# Nanobody recognition of a Streptomyces I36 protein

The target was a Streptomyces protein of peptidase inhibitor family I36.

Target sequence: MRRAVHIKAAATALAGAAAFCLLKPAPAVASTAYGCDWPKVCFYLTGDDWSRRAPTAGYEDITRHFQELGPRSKGADWVFNSRNDDRALIRYTFGGRTGEVCLGPNKSLSLGAHTTVTHIKIEDSRAC

Starting nanobody (VHH, 119 residues): QVQLQESGGGLVQAGGSLRLSCAASGSTSNINIMGWYRQAPGKLRELVAAINFLGLTSYADSVKGRFTISRDNAKNTVYLQMNSLKAEDTAVYYCNAIVPVGGKRVDYWGQGTQVTVSS

Here is the predicted structure of the unmutated complex.
């Protein structure tokens, strides 16, 4: 719809100006969801941080290997992927066991009590 | 709203087995974790076993190897198989479901079912 569209449609554009902006893709709306700026995968240490739309850490690099989370993201209660085209793999522990979950574009995740997120890997693929 | 109905508690001799069930109803599509807690008189409520929406399980050290949590997603029901029961397993057992709602985690609890292990 209006996603603007402003794109969308749009018009757009064009020299310099105009023509190029229909693409789309990623309207600012997605980039501002839950206080998370595109193209970050944002972490929220507590439910209060999530409710206040105040991420405590963000990651945006596509990497070949898992990155260990720092002190403002490790053990976060919520994760949101603001990217439109890229998935985030999240490694976690749950009762001492290690698990992994794929967080698709524009999806949020709470792993619940007893869970400690530990690592992230952002990949250039949208599908989980 | 999620409603939890527990069943399967009762009196059992030490060394015996019981199977607890907890059926979830209502708005169950976003249940993130289900689990069992227990509370004995004079003690704090403690986690016994939990299972997340991806099927990964967690157990208190005191029950590992004796208790097994499992989930039937089609029935929105979790089970706690309790084998080799000991007197110290005597407690009220509570089913719990955790649901993310808005920016918060909401806990839903059953009413509890008494498990009594006699020697």
């Amino acid at each position: 719809m209006r996603r603007a569209v402003h794109i969308k449609a749009a018009a757009t554009a064009l020299a310099g100006a105009a023509a190029f902006c229909l693409l789309k893709p990623a309207p600012a709306v997605a980039s501002t969801a839950y206080g998370c700026d595109w193209p970050k995968v944002c972490f929220y240490l507590t439910g209060d941080d999530w409710s206040r739309r105040a991420p405590t850490a963000g990651y945006e690099d596509i990497t070949r290997h898992f990155q260990e989370l720092g002190p403002r993201s490790k053990g976060a209660d919520w994760v949101f992927n603001s990217r439109n085209d890229d998935r985030a793999l999240i490694r976690y522990t749950f009762g001492g066991r290690t698990g992994e979950v794929c967080l698709g574009p524009n999806k949020s995740l709470s792993l619940g009590a007893h869970t400690t997120v530990t690592h992230i890997k952002i990949e250039d693929s949208r599908a989980c | 709203q999620v409603q939890l109905q527990e069943s399967g508690g009762g009196l059992v001799q030490a060394g015996g087995s019981l199977r607890l069930s907890c059926a979830a109803s209502g708005s169950t599509s976003n249940i993130n974790i289900m689990g069992w807690y227990r509370q004995a008189p004079g003690k704090l409520r403690e986690l016994v076993a939990a299972i997340n929406f991806l099927g990964l399980t967690s157990y208190a050290d005191s029950v590992k190897g004796r208790f097994t949590i499992s989930r039937d997603n089609a029935k929105n029901t979790v089970y706690l198989q309790m084998n080799s029961l000991k007197a110290e397993d005597t407690a009220v057992y509570y089913c719990n479901a955790i649901v993310p709602v808005g920016g918060k985690r909401v806990d839903y609890w059953g009413q509890g079912t008494q498990v009594t292990v006699s020697s």

The site on the target comprised strand residues around W78, F94 and S110, a loop from L111 to H114, and a helical patch between G47 and S51. Numbering runs sequentially along each chain and follows no antibody scheme. Nothing was assayed; all structures and effects on binding were computed. The starting nanobody, which could not be placed reliably on the target, served as the first working design.

## Round 1: T57→N

With T57→N, predicted binding came out stronger than for the starting nanobody. The complex now had a defined pose, with a backbone hydrogen bond between this CDR2 position and target R97. That bond did not by itself explain the preference for asparagine. The mutation was kept.

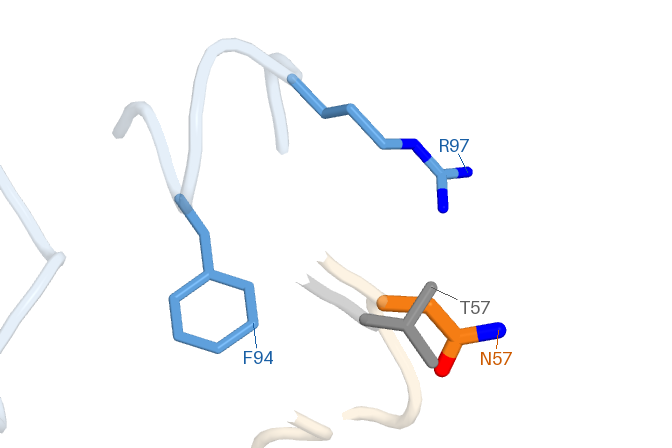
T57→N near target F94 and R97, with the old side chain gray, the new one orange and target residues blue. Here and below, any dashes link polar atoms that lie close in one sampled model; only those that persist from model to model count as bonds in the text.

## Round 2: R105→F

For R105→F, the model expected binding to rise. The CDR3 arginine had formed a salt bridge with target D77 and a hydrogen bond to the L111 backbone. Phenylalanine gave up both, lying against D77 while retaining contact with target G112 and A113. A flat ring may have covered this surface at less cost in desolvation than a charged group. The mutation was kept.

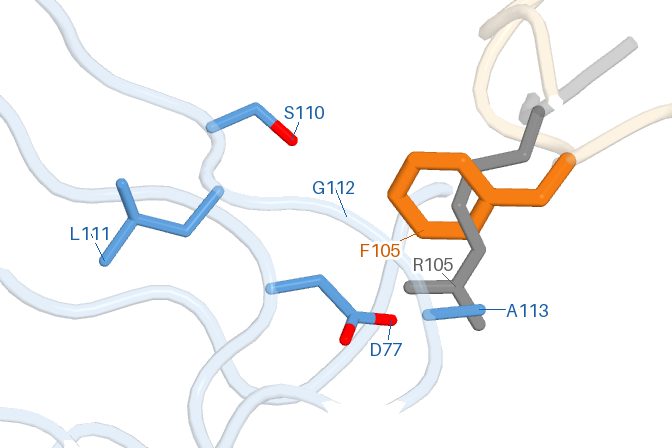
R105→F with target D77 and S110 through A113.

## Round 3: I98→L

Predicted affinity for the I98→L variant went down. In CDR3, isoleucine had only grazed target H114, whereas leucine reached G112 and A113. Binder F105 meanwhile exchanged target A113 for L111, suggesting that the two side chains competed for the loop. Isoleucine stayed.

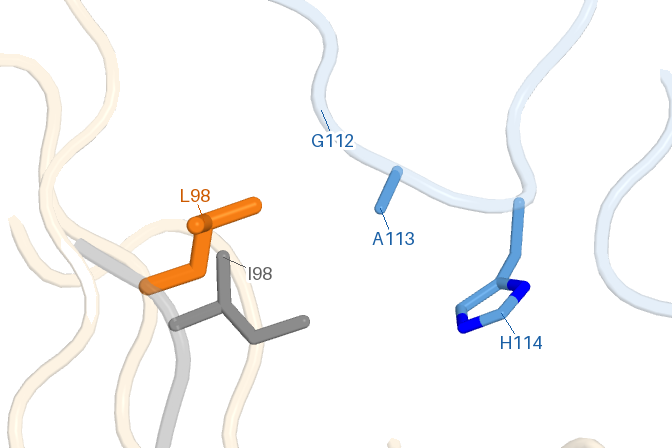
I98→L with target G112, A113 and H114.

## Round 4: N32→T

The N32→T variant was predicted to bind less avidly than the working design. The CDR1 asparagine had hydrogen-bonded to the backbone of target S110, while the shorter threonine only skimmed S110 through G112. Its failure to replace the bond in this setting probably explained the decline, and it was set aside.

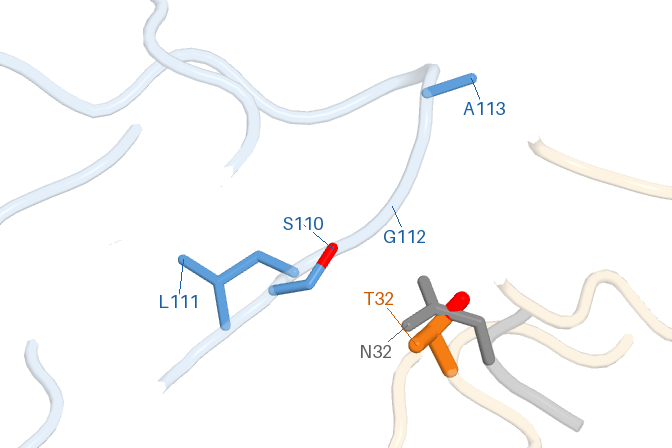
N32→T with target S110 through A113.

## Round 5: F53→Y

The F53→Y mutation boosted predicted affinity. The CDR2 phenylalanine had rested on target L111; tyrosine instead hydrogen-bonded to the S110 backbone, and binder F105 moved from target A113 to L111. The added hydroxyl plausibly satisfied an exposed main-chain group. Tyrosine was carried forward.

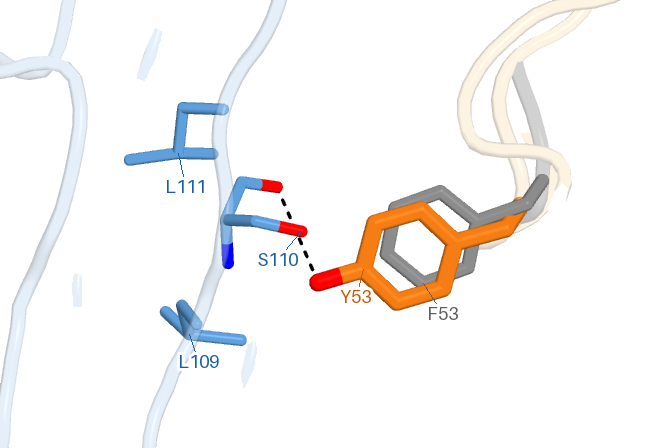
F53→Y with target L109, S110 and L111.

## Round 6: S58→R

With S58→R, computed binding came out far weaker. The CDR2 serine had touched target F94 and G95 and hydrogen-bonded to the G95 backbone. Arginine retained only the packing against G95, and the pose shifted. A long, charged side chain appeared ill suited to the edge of the F94 ring, and it was rejected.

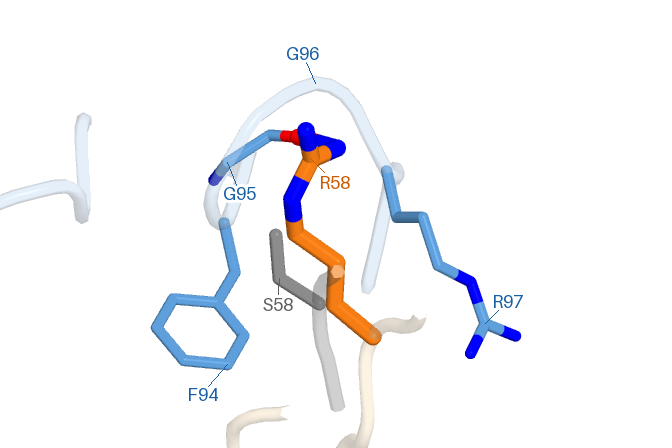
S58→R with target F94 through R97.

## Round 7: N52→Y

For N52→Y, the model expected binding to fall sharply. Asparagine in CDR2 had hydrogen-bonded to target Y92 and leaned on F94. With tyrosine, no reliable pose emerged, perhaps because its long, rigid side chain exceeded the available room. The working design was unchanged.

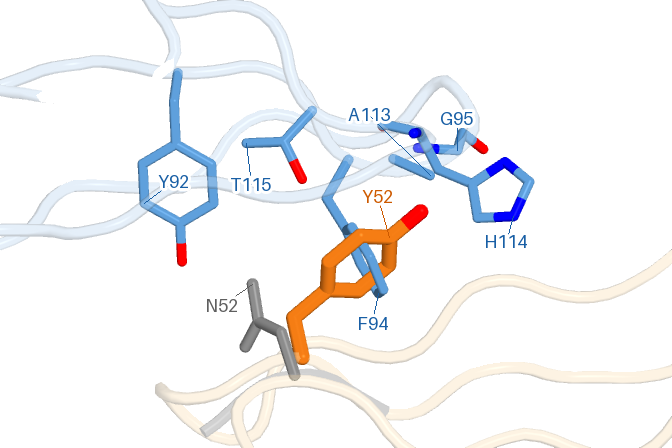
N52→Y laid onto the earlier pose, near target Y92, F94 and T115.

## Round 8: I33→V/N52→L/S58→E

Predicted affinity for I33→V/N52→L/S58→E went down steeply. All three original residues had contacted target F94, and the variant could not be placed with confidence. It trimmed a CDR1 hydrophobe, removed a hydrogen-bonding amide and introduced charge beside the ring, but these effects could not be separated. None of the mutations was kept.

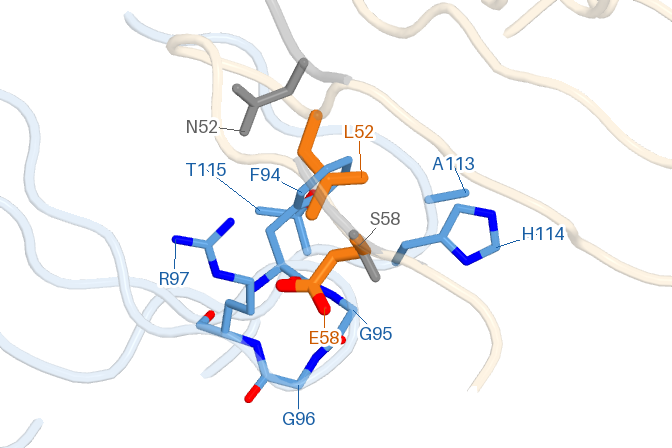
S58→E and N52→L laid onto the earlier pose, near target F94, G95 and H114.

## Round 9: I51→S/S58→L

The I51→S/S58→L variant was expected to bind far more avidly than the working design. Binder position 51 remained marginal to target F94. L58 surrendered serine's hydrogen bond but packed against target F94 and H114, and binder G103 gained a backbone hydrogen bond to target W78, although binder A50 lost contact with F94. Nonpolar packing against the rings was a plausible benefit, but neither mutation was tried alone. Both were kept.

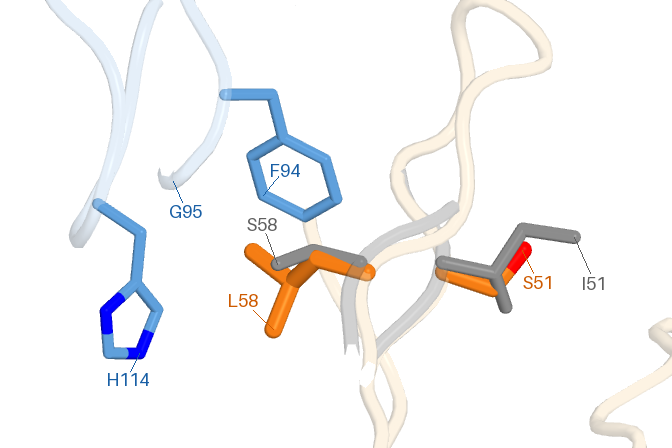
S58→L and I51→S with target F94, G95 and H114.

## Round 10: I33→K/S51→D/Y53→I

The I33→K/S51→D/Y53→I mutations severely compromised predicted affinity, leaving no dependable pose. Binder I33 had covered target F94, G112 and A113, and Y53 had bonded to the target's S110 backbone. Burying a lysine, losing the hydroxyl or adding an aspartate could each have contributed. The set was discarded.

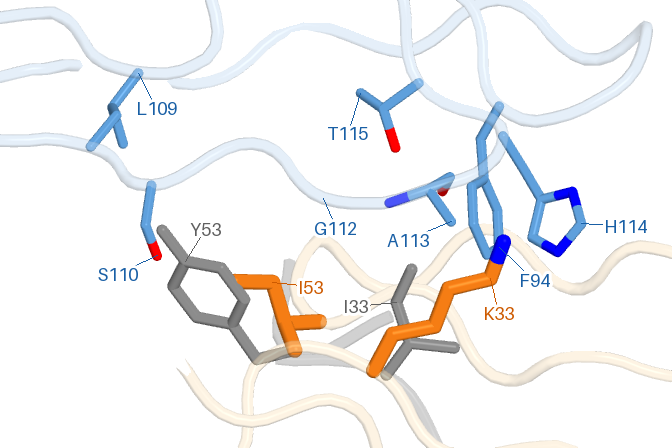
I33→K and Y53→I laid onto the earlier pose, near target F94, S110, G112 and A113.

## Round 11: N32→T/N52→H/D107→N

With N32→T/N52→H/D107→N, modelled binding came out stronger. Where N52 had by now only rested on target F94, histidine also reached L111 and T115 and hydrogen-bonded to the L111 backbone, a dual role suited to a compact polar ring. T32 lost asparagine's backbone bonds to target S110 and G112 but, unlike in round 4, held a hydrogen bond to S110 and packed against S110 and L111. Binder position 107 made no lasting contact in either form. All three were kept, their separate contributions unresolved.

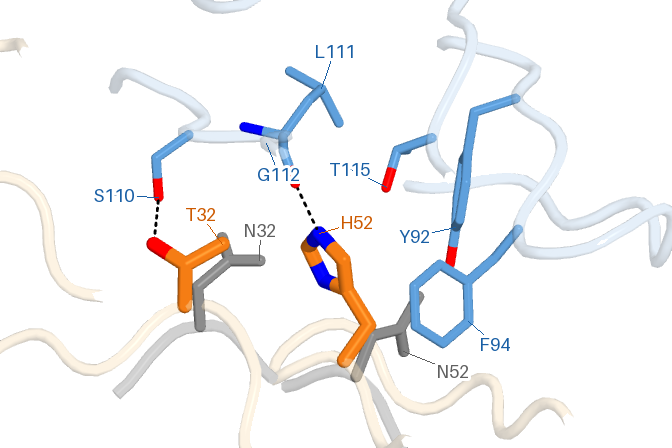
N32→T and N52→H with target F94, S110, L111 and T115.

## Round 12: G103→W

For G103→W, the model expected a large fall in binding. Tryptophan touched target G47 and S51 but forfeited glycine's backbone hydrogen bond to W78. Its CDR3 neighbors also loosened: G102 lost its bond to target S51, and K104 its contact with target G47. The bulk probably displaced the loop. Glycine stayed.

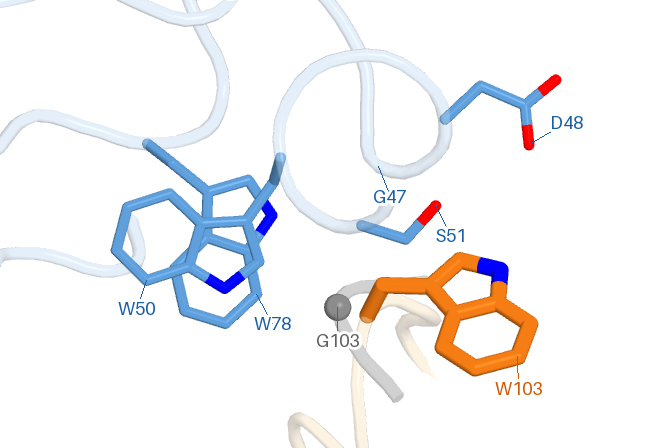
G103→W with target G47, S51 and W78.

## Round 13: L54→F/L56→F/I98→V

Predicted affinity for L54→F/L56→F/I98→V dropped greatly, and the pose became uncertain. In CDR2, L54 had lain against target Y92 and V101, and L56 against Y92, F94 and R97 through G99. Binder I98 had scarcely reached target A113. The larger rings may have overcrowded the strand surface, although no single mutation could be blamed. All were rejected.

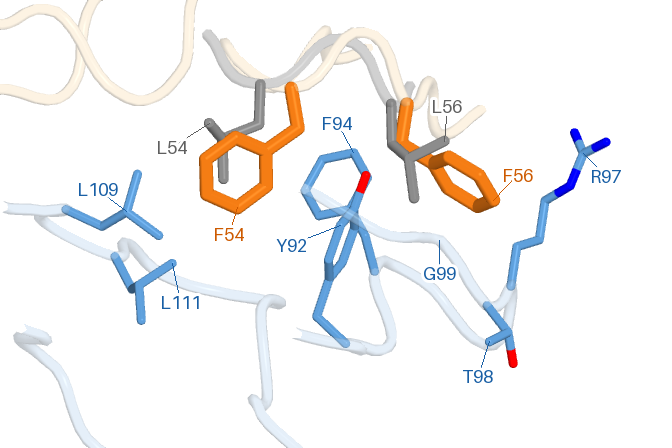
L56→F and L54→F with target Y92, F94 and R97 through G99.

## Round 14: Y53→F

The Y53→F variant was predicted to bind far less avidly than the working design. Without its hydroxyl, the ring lost the bond to the target's S110 backbone and found no stable partner. Binder T32 also released S110, and L56 left target G99, suggesting that the hydroxyl steadied the wider interface. Tyrosine stayed.

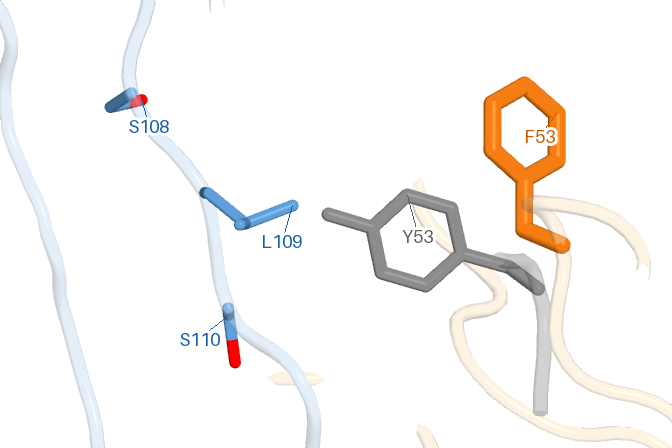
Y53→F with target S108, L109 and S110.

## Round 15: Y53→F/L54→G/G103→D

The Y53→F/L54→G/G103→D mutations greatly reduced computed affinity. F53 touched target L109, but both it and T32 lost their bonds to target S110, while G54 largely vacated the surface leucine had covered. D103 bonded to target S51 in place of W78 and brought its negative charge close to D48. New contacts, including a hydrogen bond from binder H52 to target Y92, apparently could not compensate. The set was dropped.

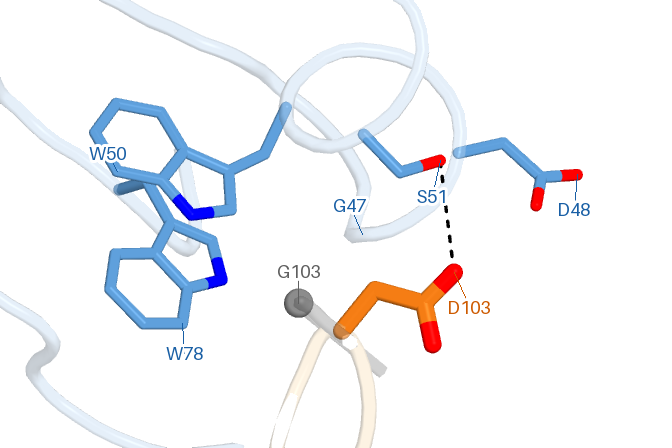
G103→D with target G47, D48, S51 and W78.

## Round 16: T32→L

With T32→L, predicted binding came out weaker. Leucine still lay against target S110 and L111 but could not supply threonine's hydrogen bond, and binder Y53 lost its own bond to S110. Packing alone seemed insufficient here, and threonine stayed.

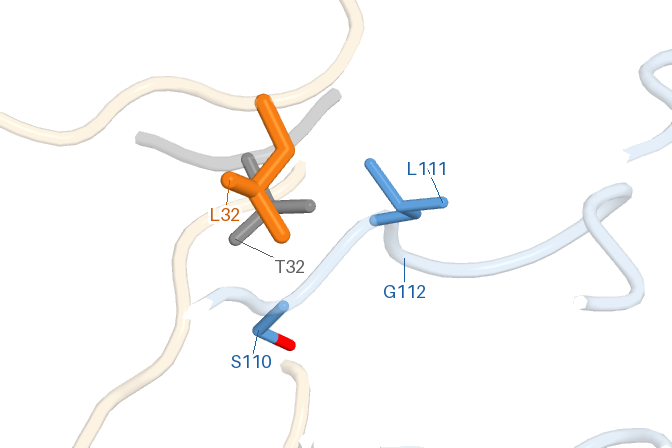
T32→L with target S110, L111 and G112.

## The final design and the target's preferences

The best design was that of round 11. It carried N32→T/I51→S/N52→H/F53→Y/T57→N/S58→L/R105→F/D107→N, had a confidently modelled interface, and was predicted to bind far better than the starting nanobody.

Final sequence: QVQLQESGGGLVQAGGSLRLSCAASGSTSNITIMGWYRQAPGKLRELVAASHYLGLNLYADSVKGRFTISRDNAKNTVYLQMNSLKAEDTAVYYCNAIVPVGGKFVNYWGQGTQVTVSS

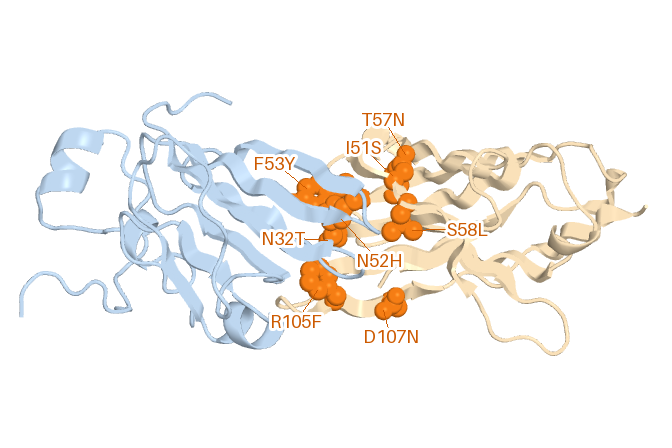
The final complex, with the target pale blue, the binder pale orange and side chains that differ from the start as orange spheres.

The predictions favored mainly aliphatic cover around target Y92 and F94, supplied by binder I33, A50, L54, L56 and L58, with a compact polar ring at position 52 bridging to target L111. At target S110 they favored hydrogen-bonding side chains at binder positions 32 and 53, the Y53 hydroxyl having the clearest support. In CDR3 they favored an aromatic residue at 105 against target D77 and W78, and glycine at 103 for a close backbone approach. Binder G102 and K104, the latter salt-bridged to target D48, engaged the helix but were never varied.

The predictions disfavored arginine at binder position 58, tyrosine at 52, leucine at 32 or 98, and tryptophan at 103. Less directly, the combined mutations argued against new charges beside target F94, an acidic residue near target D48, and enlarging or removing the leucines that covered target Y92.